The target, a DUF2384 domain-containing protein from Runella, has the sequence: MLLTFDDPFLLIEKTREGLTKDDADALAEVYGLTDREMARILNLSERTYHRYKEEARLDVSASDRLLQLKKLLQYGEEVFEDREKFKRWMRRHLRTMYGEAPLALLNTMTGMKIVETALGRIEHSVYI

The starting design, a 64-residue minibinder, has the sequence: MKDLNGLTPEQVREVGREKLSELFKGIPTAIANDVIISIFWEKYFPDEPEALEILEEVAEELRQ

Structure prediction before any mutation:
């Protein structure tokens, strides 16, 4: 039986116990994130990120970031209905963001909220 | 229907006016609107970079 992260009380408890480096690597592989990108999203230096052994627990802050990232990426894939479209979108340079990609928004909780809100608007629009 | 590729520029503009107006309701920032446009474009017009330019023009019209 695989645990899910949809339950808010389980999510809180999982954050307190800490996720592992293995959890971060698995998420990065699914969505095509590099080690540097994952470290930046977790607010870790790349050097610190590489020091974690696979079974090692991430600190509380990084664990919380990873849980929020996982929920957001799974939501984005659901809204796009196509993992490859979603992955491509995350890396598309936006003119209005001075050449930055949507992936750069994930480096802050404010940026994650912007993405989450935009995904919600698309999800609830009517298809013709 | 998974995408809207193949529409004429005028058809893209018409879709944009209808859908972006709805998608932007109550959204307070230009950055959030631009993210919405990029998701809408990538989801529905993924092979048509010209459509992105049209959608951006429509969004500017809606702001005025």
């Amino acid at each position: 039986m695989l645990l899910t992260f949809d339950d808010p009380f389980l999510l809180i408890e999982k954050t307190r116990e800490g996720l592992t480096k293995d959890d971060a690597d698995a998420l990065a592989e699914v969505y095509g994130l590099t080690d540097r990108e994952m470290a930046r999203i977790l607010n870790l230096s790349e050097r610190t990120y590489h020091r974690y052994k696979e079974e090692a627990r991430l600190d509380v802050s990084a664990s919380d970031r990873l849980l929020q990232l996982k929920k957001l990426l799974q939501y984005g894939e659901e809204v796009f209905e196509d993992r490859e479209k979603f992955k491509r979108w995350m890396r598309r340079h936006l003119r209005t963001m001075y050449g930055e990609a949507p992936l750069a928004l994930l480096n802050t909780m404010t940026g994650m909220k912007i993405v989450e809100t935009a995904l919600g608007r698309i999800e609830h629009s009517v298809y013709i | 229907m998974k995408d809207l590729n193949g529409l004429t520029p005028e058809q893209v503009r018409e879709v944009g006016r209808e859908k972006l107006s709805e998608l932007f309701k109550g959204i307070p920032t230009a950055i959030a609107n631009d993210v919405i446009i990029s998701i809408f474009w990538e989801k529905y017009f993924p092979d048509e970079p010209e459509a992105l330019e049209i959608l951006e023009e429509v969004a500017e019209e809606l702001r005025q």

The site on the target centers on a hydrophobic patch formed by Phe80, Trp89, Ile114, Ala118, Leu119 and Ile122. Around it lie the basic residues Lys85, Arg88, Arg92, Arg95 and Arg121, and a tail running from Ser125 to Ile128. The binder lays its second helix across the patch, while its first helix and the following loop meet Arg121 and the tail. All structures and effects on binding described here are computed, and none has been tested by experiment.

Upon the replacement I27V, the complex is predicted to form more readily. Binder residue 27, in the loop between the first two helices, rests against the target's Arg121 as either isoleucine or valine. The side chain stays branched and nonpolar but sheds a carbon, and elsewhere the binder's Lys43 loses contact with the target's Ile122. These contacts do not explain the gain. The mutant becomes the working design.

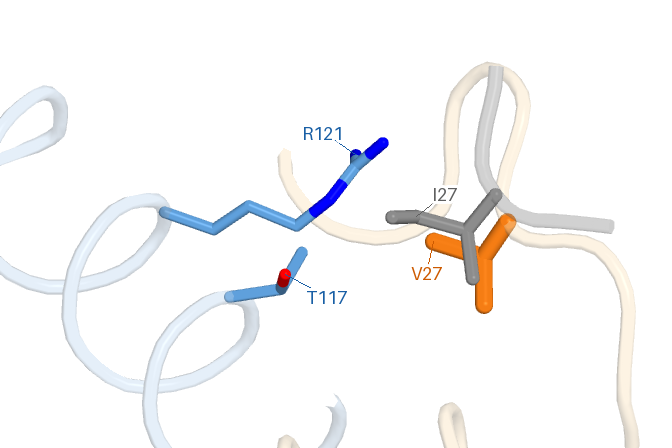
I27V beside the target's Thr117 and Arg121, with the old side chain gray, the new one orange and target residues blue. In every panel, a dashed line is a polar contact in that particular model; only those that persist from model to model count as bonds in the text.

When F40L is put into the working design, predicted affinity falls. Phe40, on the second helix, lies against the target's Ile122, whereas leucine only grazes Ile122 and Ile128. The binder's Val35 also parts from the target's Ile114. The smaller side chain probably fails to fill the space the ring occupies, and Phe40 stays.

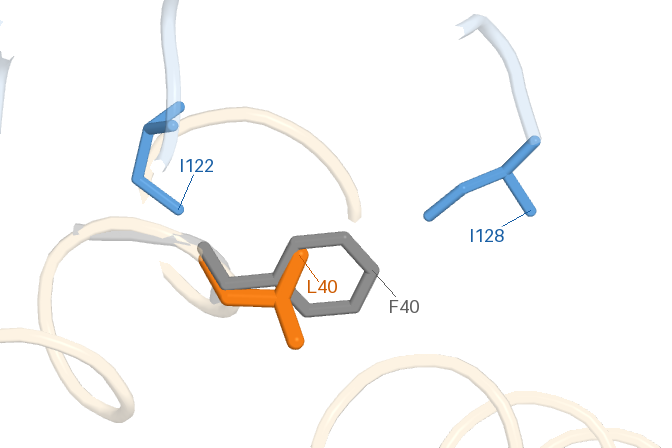
F40L with the target's Ile122 and Ile128.

In this model, D34E appears to leave binding about the same. Asp34, on the second helix, touches and hydrogen-bonds to the target's Thr96. The longer glutamate does so too, while reaching Leu94 and Arg95 and bonding to the backbone of Arg95 and Thr96. Elsewhere the binder's Lys19 gains a hydrogen bond to the target's Val126 backbone, and its Ile31 leaves the target's Met97. The richer network brings no clear benefit, so Asp34 is retained.

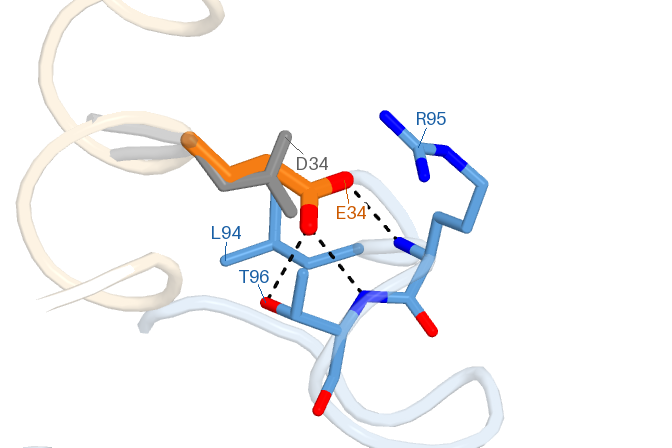
D34E with the target's Leu94, Arg95 and Thr96.

Here K19F lowers predicted binding. Lys19, on the first helix, has no steady partner in the current working design, although it bonds to the target's Val126 backbone in the starting one. Phenylalanine settles along the target's Ser125, Val126 and Tyr127, while the binder's Val27 loses touch with the target's Arg121. Added contact with the tail is apparently no advantage in itself, and the lysine is kept.

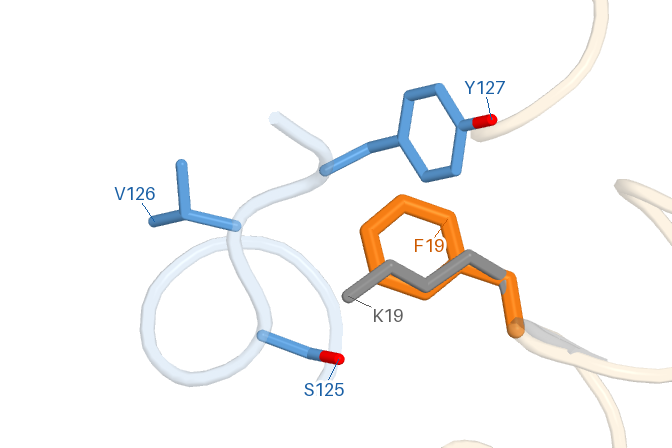
K19F with the target's Ser125, Val126 and Tyr127.

What E42D produces is far weaker predicted binding. Glu42, on the second helix, lies against the target's Phe80 and Trp89 and forms salt bridges with Arg88 and Arg92. The aspartate mutant cannot be placed on the target with confidence, so its contacts are unknown. Since the charge is unchanged, the likely cause is reach: a side chain shorter by one methylene may be unable to engage the arginines. Glu42 remains.

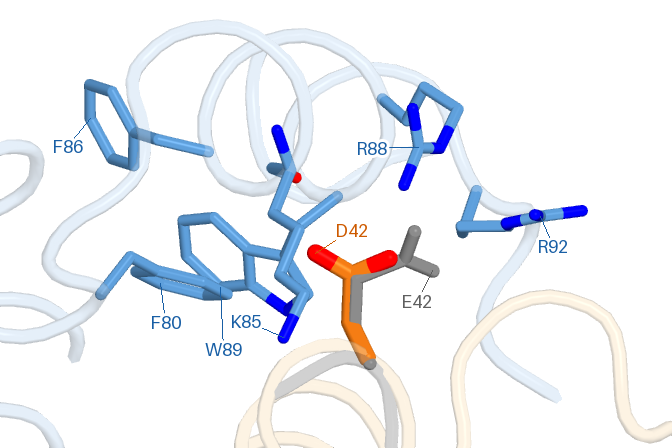
E42D laid onto the working design's pose, among the target's Phe80, Lys85, Phe86, Arg88, Trp89 and Arg92.

With L23M, the complex is expected to form more readily. Leu23, on the first helix, contacts the target's Arg121 and Ile122 and bonds to Arg121 through its backbone. Methionine lacks that bond in this structure but keeps the packing and extends it to Ser125. The binder's Ile36 also comes against the target's Arg121, while its Ile31 leaves the target's Met97. A longer, more flexible side chain may follow this edge of the patch more closely. L23M joins I27V in the working design.

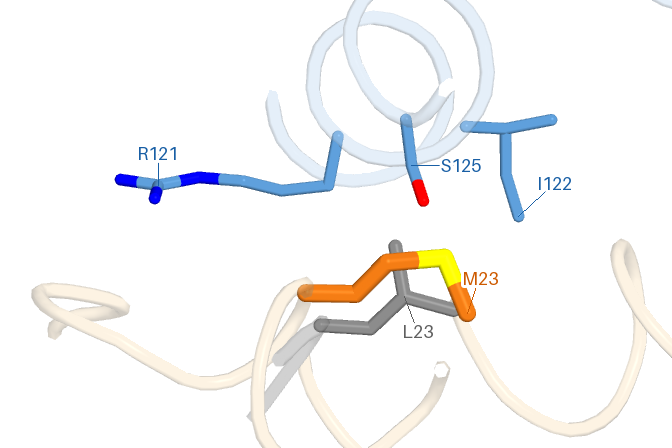
L23M with the target's Arg121, Ile122 and Ser125.

When A32E is introduced, computed affinity falls. Ala32, on the second helix, only brushes the target's Ile114 and Ala118, whereas glutamate presses against Ile114. At the target's Arg121, the binder gains a backbone hydrogen bond from Met23 and loses the Val27 contact. A carboxylate beside a nonpolar surface probably gives up water without finding a compensating partner. The alanine is kept.

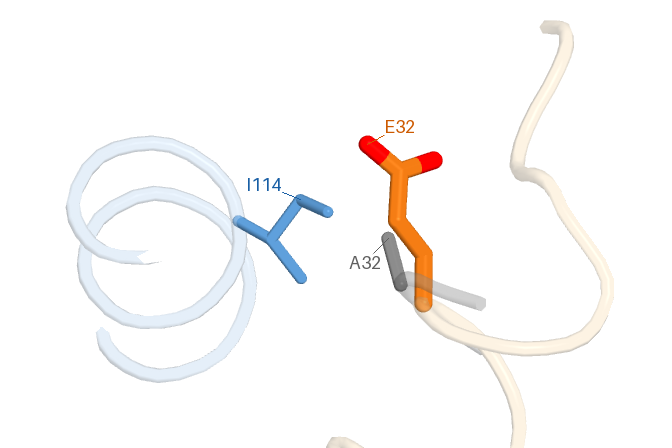
A32E beside the target's Ile114.

In this model, S38W appears to leave the binder far worse at binding the target. Ser38, in the middle of the second helix, hydrogen-bonds to the target's Trp89 and sits against Leu94. No reliable arrangement of the complex emerges for the mutant. Tryptophan removes the hydroxyl and probably needs more room than the position offers, so the serine stays.

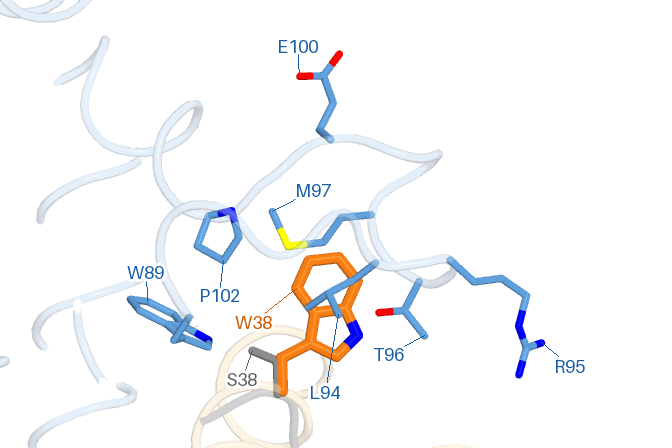
S38W laid onto the working design's pose, near target residues including Trp89, Leu94, Arg95, Thr96 and Met97.

What L4I produces is essentially unaltered predicted binding. Leu4, in the binder's opening loop, touches the target's Tyr127 and Ile128, and its isomer touches only Ile128. The contact with Tyr127 from this position seems to matter little. The working design is unchanged.

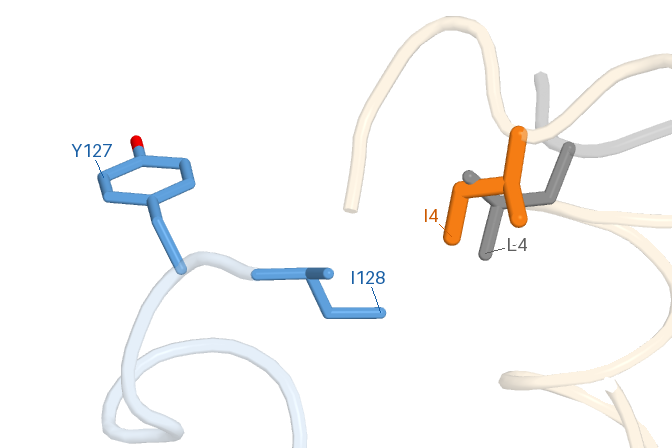
L4I with the target's Tyr127 and Ile128.

Here P46A keeps modelled binding about steady. Pro46, in the loop after the second helix, makes only glancing contact with the target's Lys85, and alanine makes no lasting contact. Neither that touch nor the rigidity of the proline ring seems important, and the replacement is not carried forward.

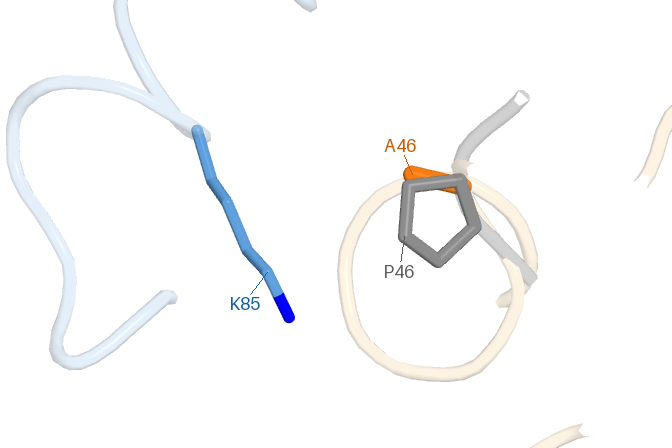
P46A beside the target's Lys85.

Upon the replacement K19W, the complex is predicted to form far less readily. In the present working design, Lys19 hydrogen-bonds to the backbone of the target's Val126 and lies along Tyr127. Tryptophan keeps the Tyr127 contact but not the bond. As with phenylalanine, a rigid ring seems a poor substitute for a flexible chain ending in a charged amine, though the contacts do not account for the size of the loss. Lys19 is retained.

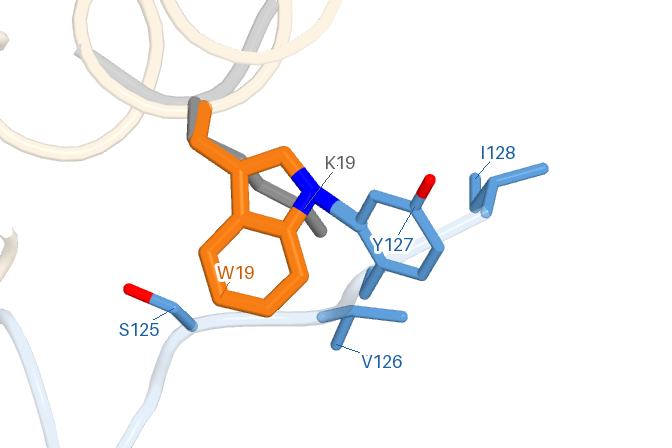
K19W with the target's Ser125, Val126, Tyr127 and Ile128.

When E56Y is put into the binder, predicted affinity roughly holds. Glu56, on the third helix, forms a salt bridge with the target's Arg95 and touches Thr96, whereas tyrosine simply leans on Arg95. The binder's Ile31 and Asp34 gain contact with the target's Met97 and Leu94 respectively, and the target's Arg121 trades its Val27 contact for a bond to the Met23 backbone. The new packing may offset the lost salt bridge, or the bridge may contribute little. Glu56 stays.

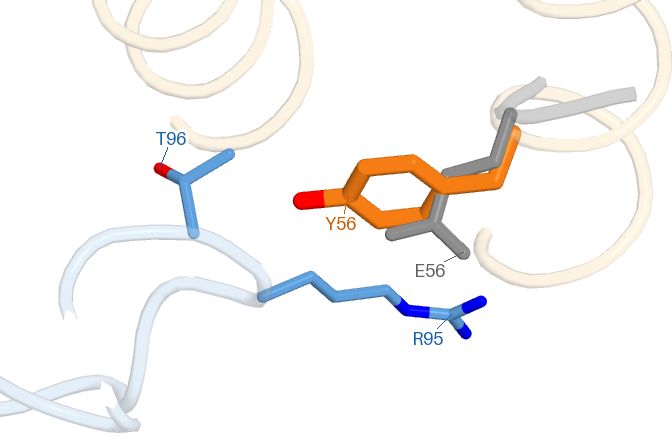
E56Y with the target's Arg95 and Thr96.

In this model, S38M appears to make binding far weaker. The serine's hydrogen bond to the target's Trp89 and its fit against Leu94 give way to a complex too uncertain to interpret. Flexible methionine thus fares much as rigid tryptophan does, suggesting a need for small size, a hydroxyl or both, which these mutants cannot distinguish. Ser38 is kept.

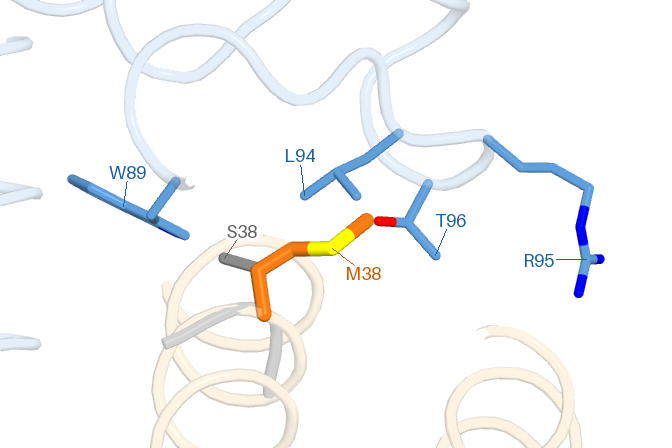
S38M laid onto the working design's pose, with the target's Trp89, Leu94, Arg95 and Thr96.

What K19I produces is weaker computed binding. Isoleucine preserves the lysine's contact with the target's Tyr127, but its side chain cannot bond to the Val126 backbone. Elsewhere the binder's Met23 gains a backbone bond to the target's Arg121. Aliphatic and aromatic replacements both fall short, which suggests that lysine's polar tip suits the end of the target chain even when its hydrogen bond is not steady. The lysine stays.

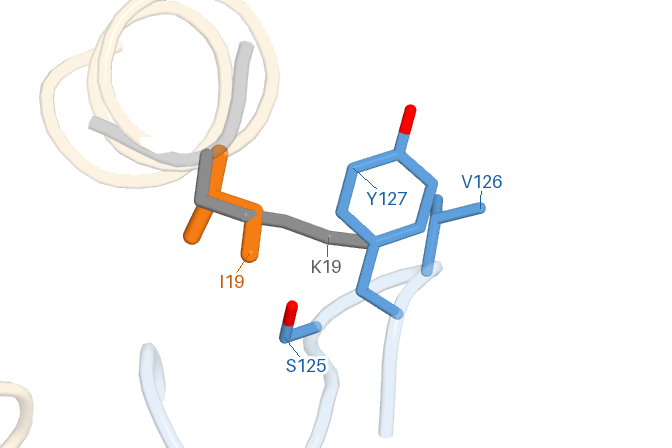
K19I with the target's Ser125, Val126 and Tyr127.

Here L4S leaves predicted binding about level. Serine gives up the leucine's contacts with the target's Tyr127 and Ile128 and finds no stable substitute. Together with the isoleucine mutant, this suggests that binder position 4 adjoins the interface without contributing much. Leu4 remains in the working design.

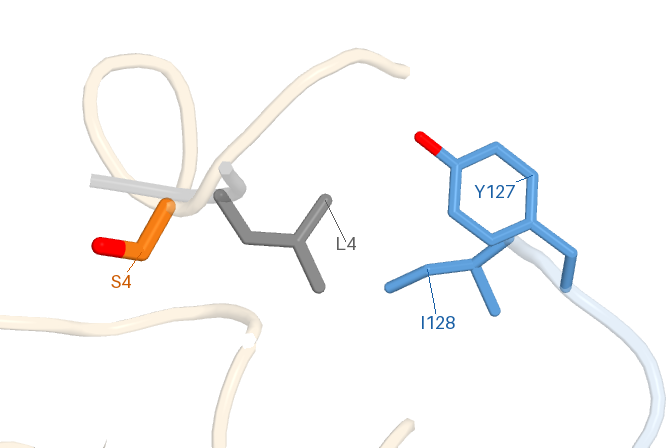
L4S with the target's Tyr127 and Ile128.

With W41E, the complex is expected to form less readily. Trp41, on the second helix, lies against the target's Arg92, and glutamate forms a salt bridge with it instead. The backbones of the binder's Ser38 and Met23 gain bonds to the target's Arg92 and Arg121 respectively, while Val27 loses its contact with Arg121. Since Arg92 already pairs with the binder's Glu42, a broad aromatic face may serve it better than another negative charge. Trp41 is kept.

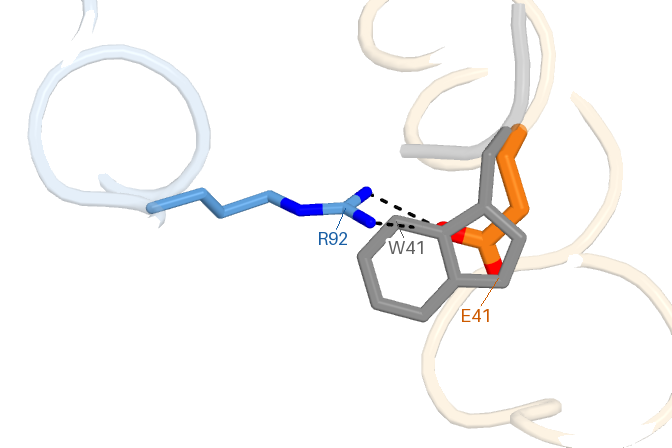
W41E beside the target's Arg92.

The best design overall is I27V/L23M, which has a confidently modelled interface and is predicted to bind far better than the starting design. Its sequence is: MKDLNGLTPEQVREVGREKLSEMFKGVPTAIANDVIISIFWEKYFPDEPEALEILEEVAEELRQ

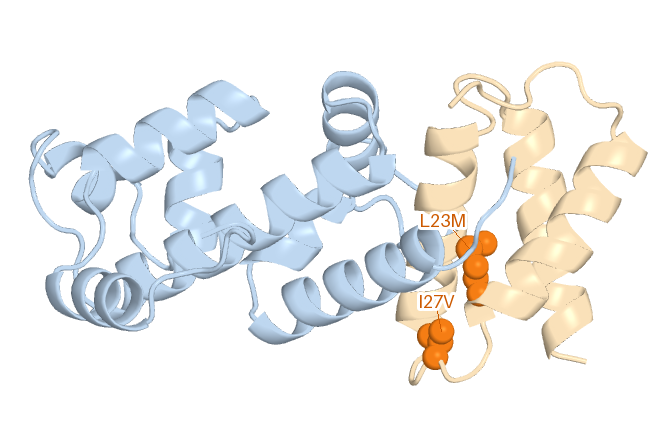
The whole final complex, with the target pale blue, the binder pale orange and the side chains of I27V/L23M as orange spheres.

Against this target, the predictions favor a binder whose second helix covers the hydrophobic patch with nonpolar side chains. Val35, Ile36 and Ile39 do so in the models, though none is varied here, and at position 40 phenylalanine is preferred to leucine. The most sensitive positions tested on this helix are 38 and 42, where the predictions favor a small serine bonded to the target's Trp89 and a glutamate long enough to reach Arg88 and Arg92. Around this core they favor tryptophan at 41 against the target's Arg92, lysine at 19 near its tail, and methionine at 23 with valine at 27 beside its Arg121. Binder positions 4, 34, 46 and 56 tolerate the replacements tried without clear gain. The changes to avoid, by these predictions, are bulk at 38, a shorter acid at 42, hydrophobic side chains at 19, and glutamate at 32 or 41, even where the replacement adds a contact.